# Fitting a minibinder to a helix of coactosin-like protein

The starting design is an 81-residue minibinder that lays two helices, and the loop joining them, against a helix of its target, coactosin-like protein. Every structure and every effect on binding described here is predicted by computation rather than measured.

Target sequence: MATKIDKEACRTAYNLVRDDSSAVIWVTFKYDGSTIVPGEQGAEYQDFIQQCTDDVRLFAFVRFTTGDAMSKRSKFALITWIGENVSGLQRAKTGTDKTLVKEVVQNFAKEFVISDRKELEEDFIKNELKKAGGANYDAQTE

Starting binder sequence: SPKMNKKQLKKYFDFLVGKALDLVRLLGGDDEEVIELVQMLAKAEDYSEEFENSPGFEEENQRKLDKALELTIKLFKRAFQ

Modelled complex:
């Protein structure tokens, strides 16, 4: 069965995270049968990490605040979580299905494919985002 | 090609899934033919789950996997050109 995506619902969830007036900093996208739909959402990064268990595969769009007190910036990541107990076929399907998620999640500083919960740690991701987004992110200030 | 029993077909499927994972890494998950290969394998698994005990299962399952193998070989040739 070919994977589909509920673009309108997923776009709404994406836009909620991008809205800097929103308290929501993450949303997940999950499989409902053969269709990718919005999953959970939240204001606390640790609640997102709790979603990422060994038996689960999901996508997430997450806002991180980086910089010091004088130059706070929001950077966004697309995270693909593939738990270690996910089958090889499901792993391959997740790898090909993220092209559908990218039709909705279009603006982010970096994407991550993660199977080890240590790589989900907030400081690790923030450091990786600093490496990826320096010069290109400056275009937002004009 | 030689007929395979159910145990052999499961090993054949698992082998092809492993190769599809390699191809996702080599060519990217956005490659249209890699997507097609992964979909072929998903359909073969769905067929197996539904019809494993039906008459003619082994022959039809093998036919599906043989088609996936053809695409697999094509994609590895493309990846290493």
């Amino acid at each position: 069965m070919a994977t589909k995506i509920d673009k309108e619902a997923c776009r709404t969830a994406y836009n909620l995270v991008r809205d800097d007036s929103s308290a929501v900093i993450w949303v997940t996208f999950k499989y409902d049968g053969s269709t990718i739909v919005p999953g959970e959402q939240g204001a606390e990064y640790q609640d997102f990490i709790q979603q990422c268990t060994d038996d689960v595969r999901l996508f997430a769009f997450v806002r991180f605040t980086t910089g010091d007190a004088m130059s706070k910036r929001s950077k966004f990541a697309l995270i693909t979580w593939i738990g270690e107990n996910v089958s090889g076929l499901q792993r391959a399907k997740t790898g090909t299905d993220k092209t559908l998620v990218k039709e909705v999640v279009q603006n982010f500083a970096k994407e991550f494919v993660i199977s080890d919960r240590k790589e989900l740690e907030e400081d690790f991701i923030k450091n990786e985002l600093k490496k990826a987004g320096g010069a290109n992110y400056d275009a937002q200030t004009e | 090609s030689p007929k395979m029993n159910k145990k052999q077909l499961k090993k054949y499927f698992d082998f092809l899934v492993g190769k599809a994972l390699d191809l996702v890494r080599l060519l990217g998950g956005d490659d249209e033919e890699v997507i097609e290969l992964v979909q072929m394998l998903a359909k073969a698994e769905d067929y197996s789950e539904e019809f494993e005990n039906s008459p003619g299962f082994e022959e039809e399952n093998q036919r599906k996997l043989d088609k996936a193998l053809e695409l697999t070989i094509k994609l590895f040739k493309r990846a290493f050109q």

From binder helix 1, V17 rests on target G88 and L89, L21 covers G88, R91 and A92, and V24 meets G95. The binder's loop sets D30 against target T99. From binder helix 2, I35 touches target T96, V38 nestles among A92, K93 and T96, A42 meets K93, and E45 lies against L89.

Each mutant is made from, and compared with, the best design so far, called the parent sequence. All mutations are in the binder.

## The two helices and their connecting loop

What happens when L21Q is paired with D30S? The mutant is predicted to bind more weakly. Binder Q21 still lies over target G88, R91 and A92, and S30 still meets target T99. A polar amide may suit that small, largely nonpolar patch less well than leucine does, though this mutant alone cannot separate the two mutations.

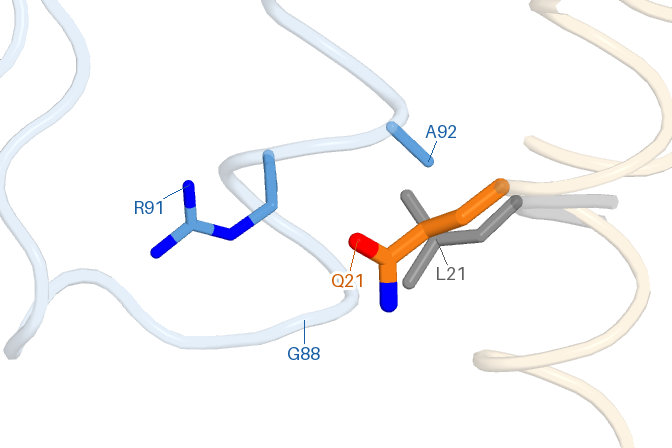
L21Q beside target G88, R91 and A92, with the old side chain in gray, the new one in orange and target residues in blue. The close-ups each come from a single predicted structure, whose polar contacts are dashed; only those that persist from model to model count as bonds in the text.

How does the binder take F13W with D30L? Predicted affinity decreases sharply. In the parent sequence, F13 grazes target L89 and D30 leans on target T99, but the mutant cannot be placed reliably on the target. Either the larger ring or a greasy side chain in the loop could be responsible.

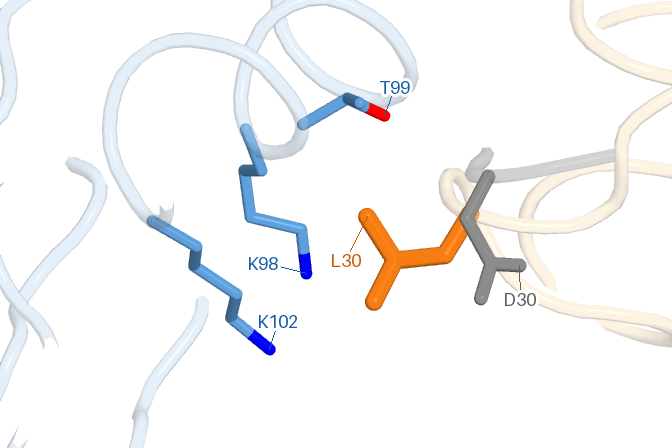
D30L with target K98, T99 and K102.

What about V38W together with D46F? The calculation strongly disfavors the pair and finds no dependable bound arrangement. Binder V38 ordinarily fits among target A92, K93 and T96, whereas D46 only brushes target M1. Crowding by tryptophan is a plausible cause, although the phenylalanine may contribute too.

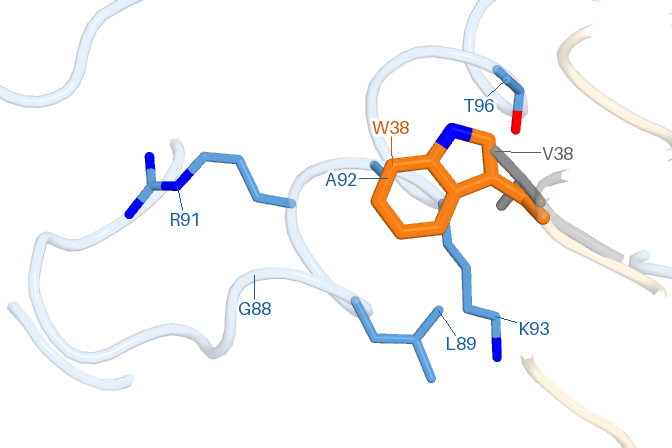
V38W, laid onto the parent sequence's pose, with target G88, L89, R91, A92, K93 and T96.

Do F13V and Q39H make a difference? Predicted binding stays about the same, and the parent sequence is retained. Binder F13 gives up its glancing contact with target L89, as Q39 does with target A2. Neither faint touch seems to contribute much in this design.

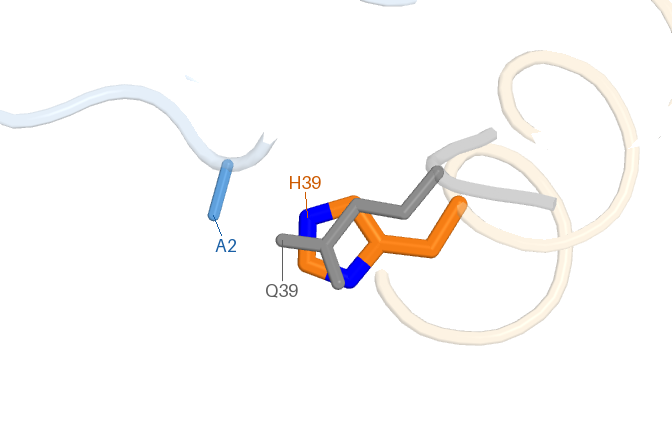
Q39H near target A2.

What does G29S do on its own? It is predicted to diminish binding greatly. Binder G29 skims target G95, T96 and T99, and with serine there the complex has no trustworthy structure. Glycine fits tight spaces and allows backbone angles that other residues resist, and the loop may need either property.

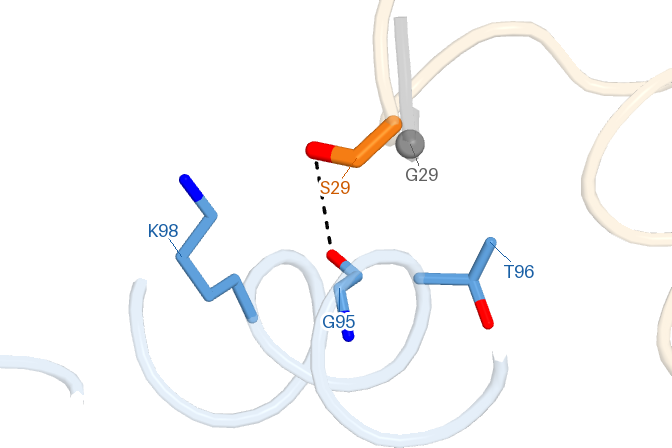
G29S with target G95, T96 and K98.

How do V17A and L41D fare together? The calculation disfavors them. The shortened binder residue 17 keeps target L89 but loses G88, while D41, like the leucine it replaces, hardly reaches L89. Binder V24 gains a contact with target A92. Lost packing, or a charge where leucine may help hold the binder's helices together, could outweigh that gain.

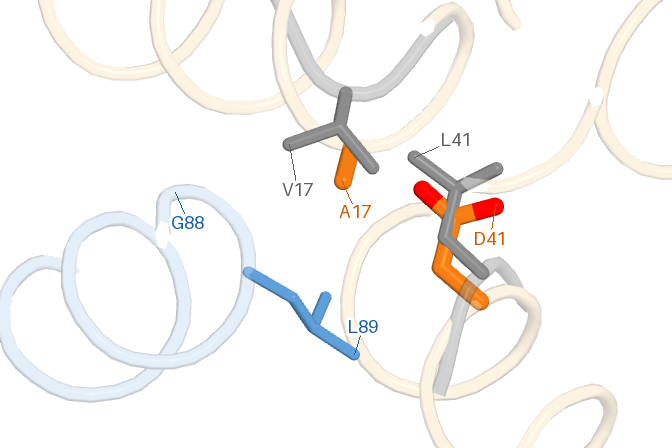
V17A and L41D beside target G88 and L89.

Does I35L, a swap between isomers, matter? Predicted affinity decreases. Both side chains sit against target T96, so the contacts do not explain the result. Isoleucine branches closer to the backbone, and that shape may simply fit better.

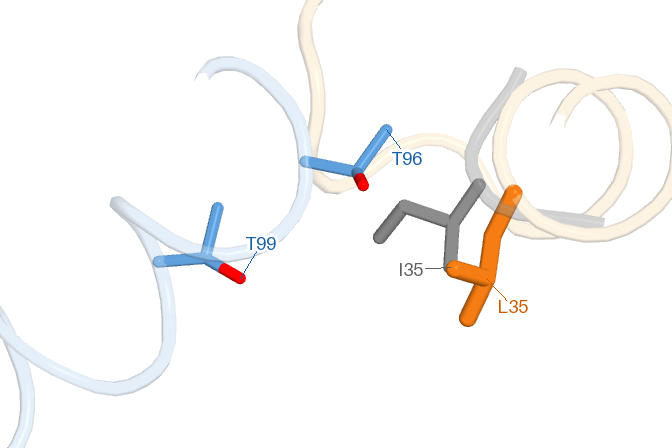
I35L with target T96 and T99.

## Along the target helix from L89 to T96

What comes of E45H? It is predicted to boost binding greatly, and the mutant becomes the parent sequence. Binder H45 lies against target L89 just as glutamate did, while binder D30 eases away from target T99. An imidazole ring is a reasonable neighbor for leucine, but with the partner unchanged, the contacts do not account for so large a gain.

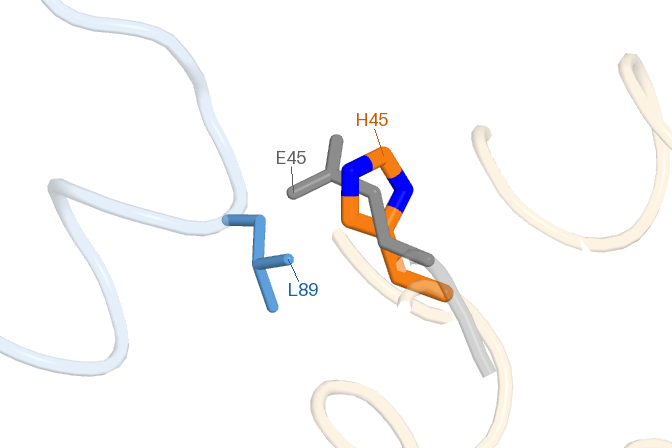
E45H beside target L89.

With H45 in place, what is the effect of A42M? This mutant is predicted to bind more weakly. Methionine reaches target L89 as well as K93, and binder D30 returns to target T99, but binder D46 loses a hydrogen bond to the backbone of target M1. The longer side chain may nudge the binder out of its preferred seat.

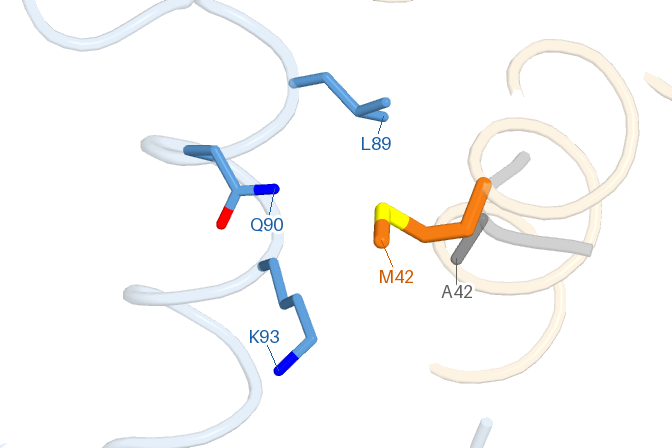
A42M with target L89, Q90 and K93.

How does V24I perform alongside K43D? Predicted affinity increases, and both mutations join H45 in the parent sequence. Where valine met target G95, binder I24 rests on target A92 and T96. Binder D43 lightly touches target M1, whereas lysine had no lasting partner, and binder Q39 gains a hydrogen bond to target K93. Fuller packing at 24 is an appealing explanation, but the credit belongs to the pair.

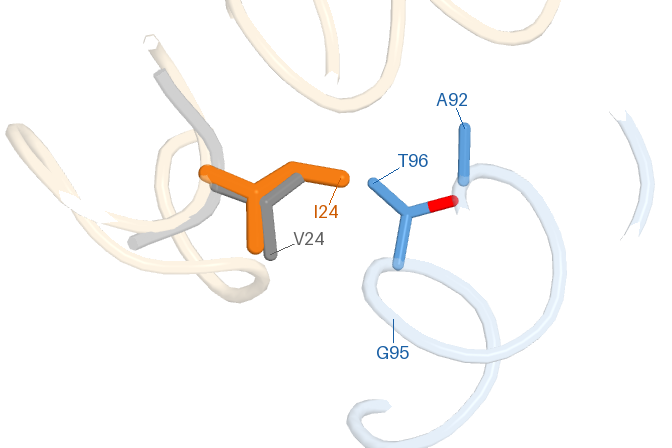
V24I with target A92, G95 and T96.

What does A42L do in this setting? It is disfavored by the calculation. Leucine adds target L89 to alanine's contact with K93, and binder V17 also settles against L89, yet the hydrogen bond from binder Q39 to target K93 disappears. As with methionine, added bulk comes with a lost polar contact, suggesting that alanine allows a better approach.

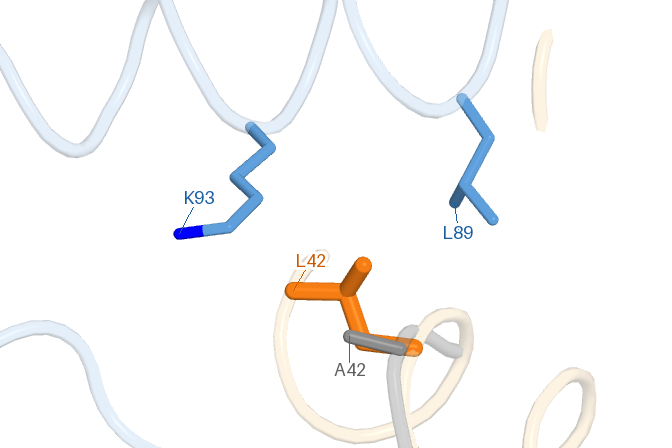
A42L beside target L89 and K93.

What follows from combining G29Q and V38L? Predicted affinity falls steeply. In the parent sequence, G29 passes close to target G95, T96 and T99, and V38 sits on target A92, K93 and T96, but the mutant has no convincing docked position. Given G29S, losing glycine could be enough, so the effect of leucine at 38 remains uncertain.

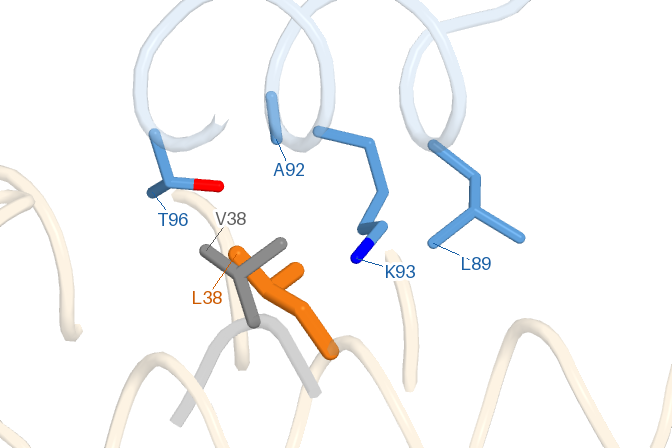
V38L with target L89, A92, K93 and T96.

How does the interface respond to L21Y with Q39M? The pair is predicted to diminish binding. Binder Y21 keeps target R91 but loses A92, and M39 stays against target A2 without glutamine's hydrogen bond to target K93. Either loss could matter, and a new contact between binder I24 and target G95 apparently does not compensate.

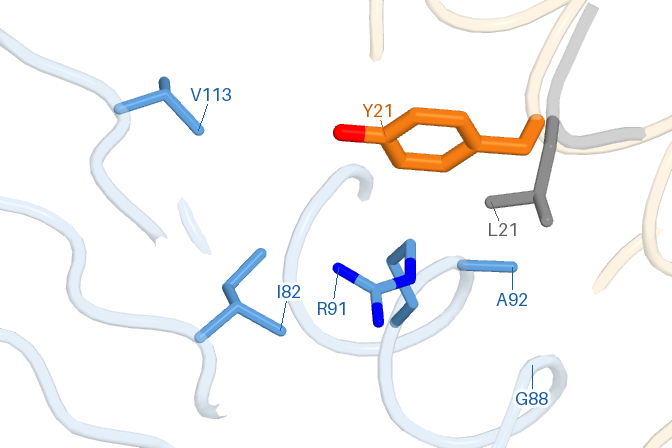
L21Y with target I82, G88, R91, A92 and V113.

## Helix 1 and the loop beside target T99

Where do F13A and I24E leave the design? Predicted affinity is essentially unchanged, and neither is carried forward. Binder residue 13 loses its packing against target L89, which binder V17 picks up. E24 keeps isoleucine's contacts with target A92 and T96 and adds G95. Reach may count for more than hydrophobicity at 24, unless the two mutations offset each other.

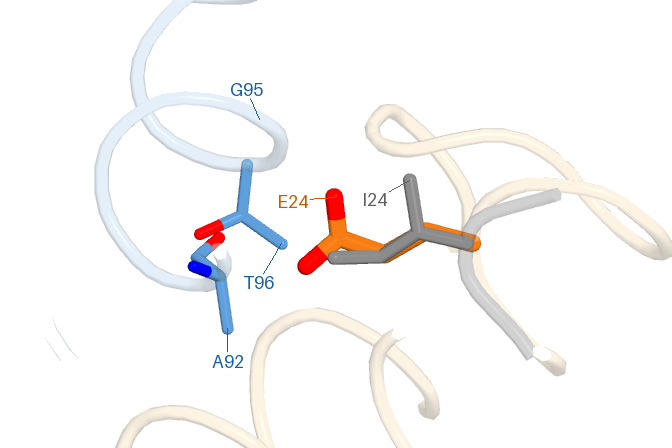
I24E with target A92, G95 and T96.

What if the reversion I24V comes with D30V? The mutant is predicted to bind more weakly. Binder V24 withdraws from target A92 and T96 to G95, while V30 presses on target T99, which aspartate only grazed. This fits a preference for a longer side chain at 24, but valine in the loop may also carry a cost.

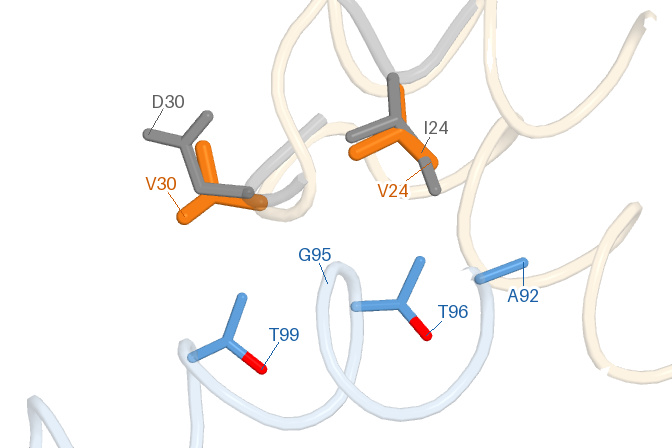
I24V and D30V with target A92, G95, T96 and T99.

What does D30S do by itself? The calculation rates it about level with the parent sequence, which stays as it is. Both S30 and the backbone of binder G29 form hydrogen bonds to target T99, perhaps merely replacing bonds to water. The result points toward L21Q as the liability in the earlier pairing, although the parent sequence has since changed.

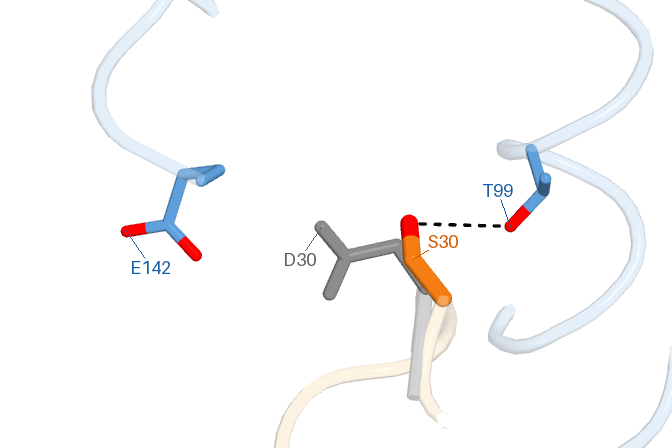
D30S with target T99 and E142.

## The binding face of helix 2

How does V38W behave without a second mutation? Predicted affinity decreases drastically. Valine's fit among target A92, K93 and T96 gives way to a complex that cannot be modelled with confidence. Tryptophan alone is therefore enough to cause the loss, probably because its double ring is too large for the space.

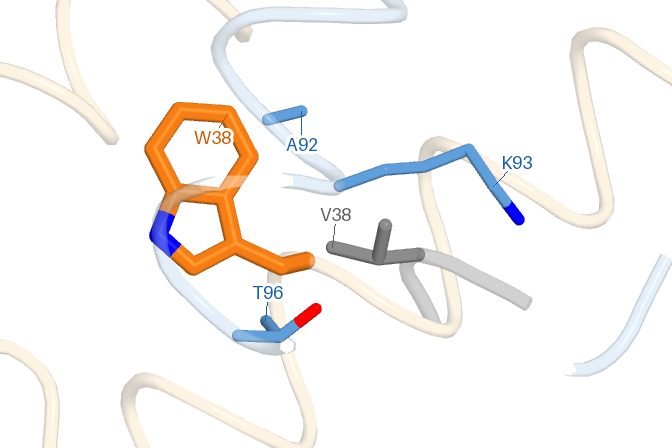
V38W with target A92, K93 and T96.

What is the result of I35W plus A42L? The mutant is predicted to bind far more weakly. Despite its size, binder W35 scarcely touches target T96, where isoleucine sat snugly. L42 repeats its earlier pattern: it and binder V17 gain target L89, while binder Q39 loses its hydrogen bond to target K93. Since A42L alone costs less, tryptophan likely adds a penalty.

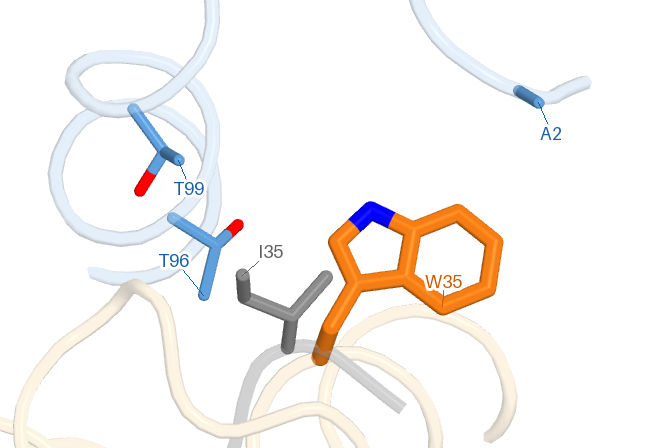
I35W with target A2, T96 and T99.

Does H45D shift the balance? Predicted binding holds roughly steady, and the parent sequence keeps histidine. Aspartate lies against target L89 just as histidine does. Because it is acidic like the original glutamate, the benefit of E45H is unlikely to come simply from removing a charge or adding a ring. Both histidine and aspartate hold their polar group closer to the backbone, which may suit this spot.

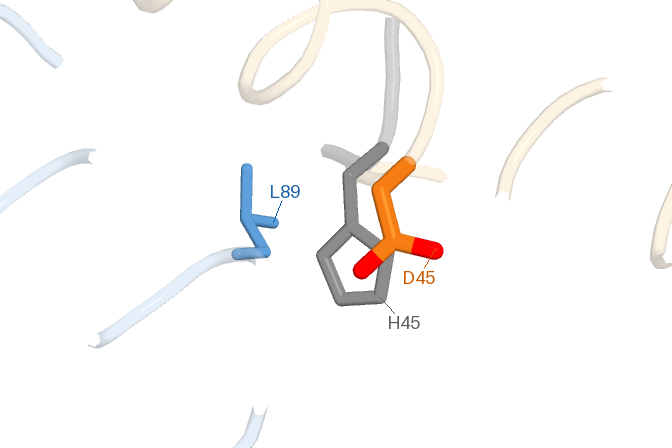
H45D beside target L89.

## The interface as a whole

The best design overall carries V24I, K43D and E45H. It is predicted to bind far more tightly than the starting design, and its interface is modelled with confidence.

Final binder sequence: SPKMNKKQLKKYFDFLVGKALDLIRLLGGDDEEVIELVQMLADAHDYSEEFENSPGFEEENQRKLDKALELTIKLFKRAFQ

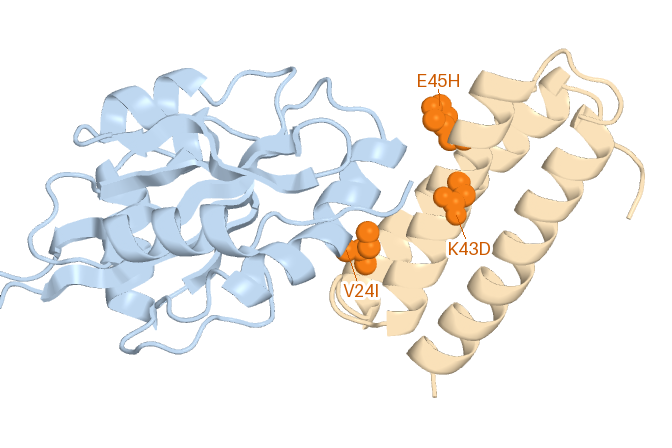
The whole final complex, with the target in pale blue, the binder in pale orange and the side chains from V24I, K43D and E45H as orange spheres.

The predictions favor a binder that covers the target helix from G88 to T96 with closely fitted, mostly aliphatic side chains. On binder helix 1, that means V17 against target G88, leucine at 21 over target R91 and A92, and probably a residue at 24 long enough to reach target A92 and T96. Binder F13 touches target L89 but appears dispensable. On binder helix 2, they favor isoleucine at 35 against target T96, compact valine at 38, and small alanine at 42, which preserves the hydrogen bond from binder Q39 to target K93. At binder position 45, beside target L89, histidine or aspartate is preferred to glutamate. The loop does best with glycine at 29 and aspartate or serine at 30.

The calculation argues against replacing that glycine, putting tryptophan at 38, enlarging 42, or even exchanging isoleucine for leucine at 35. Glutamine or tyrosine at 21, hydrophobic residues at 30, and V17A with L41D also look unfavorable, though that evidence comes only from paired mutations. On this target, the predictions reward side chains that fit the available space more than those that simply add contacts.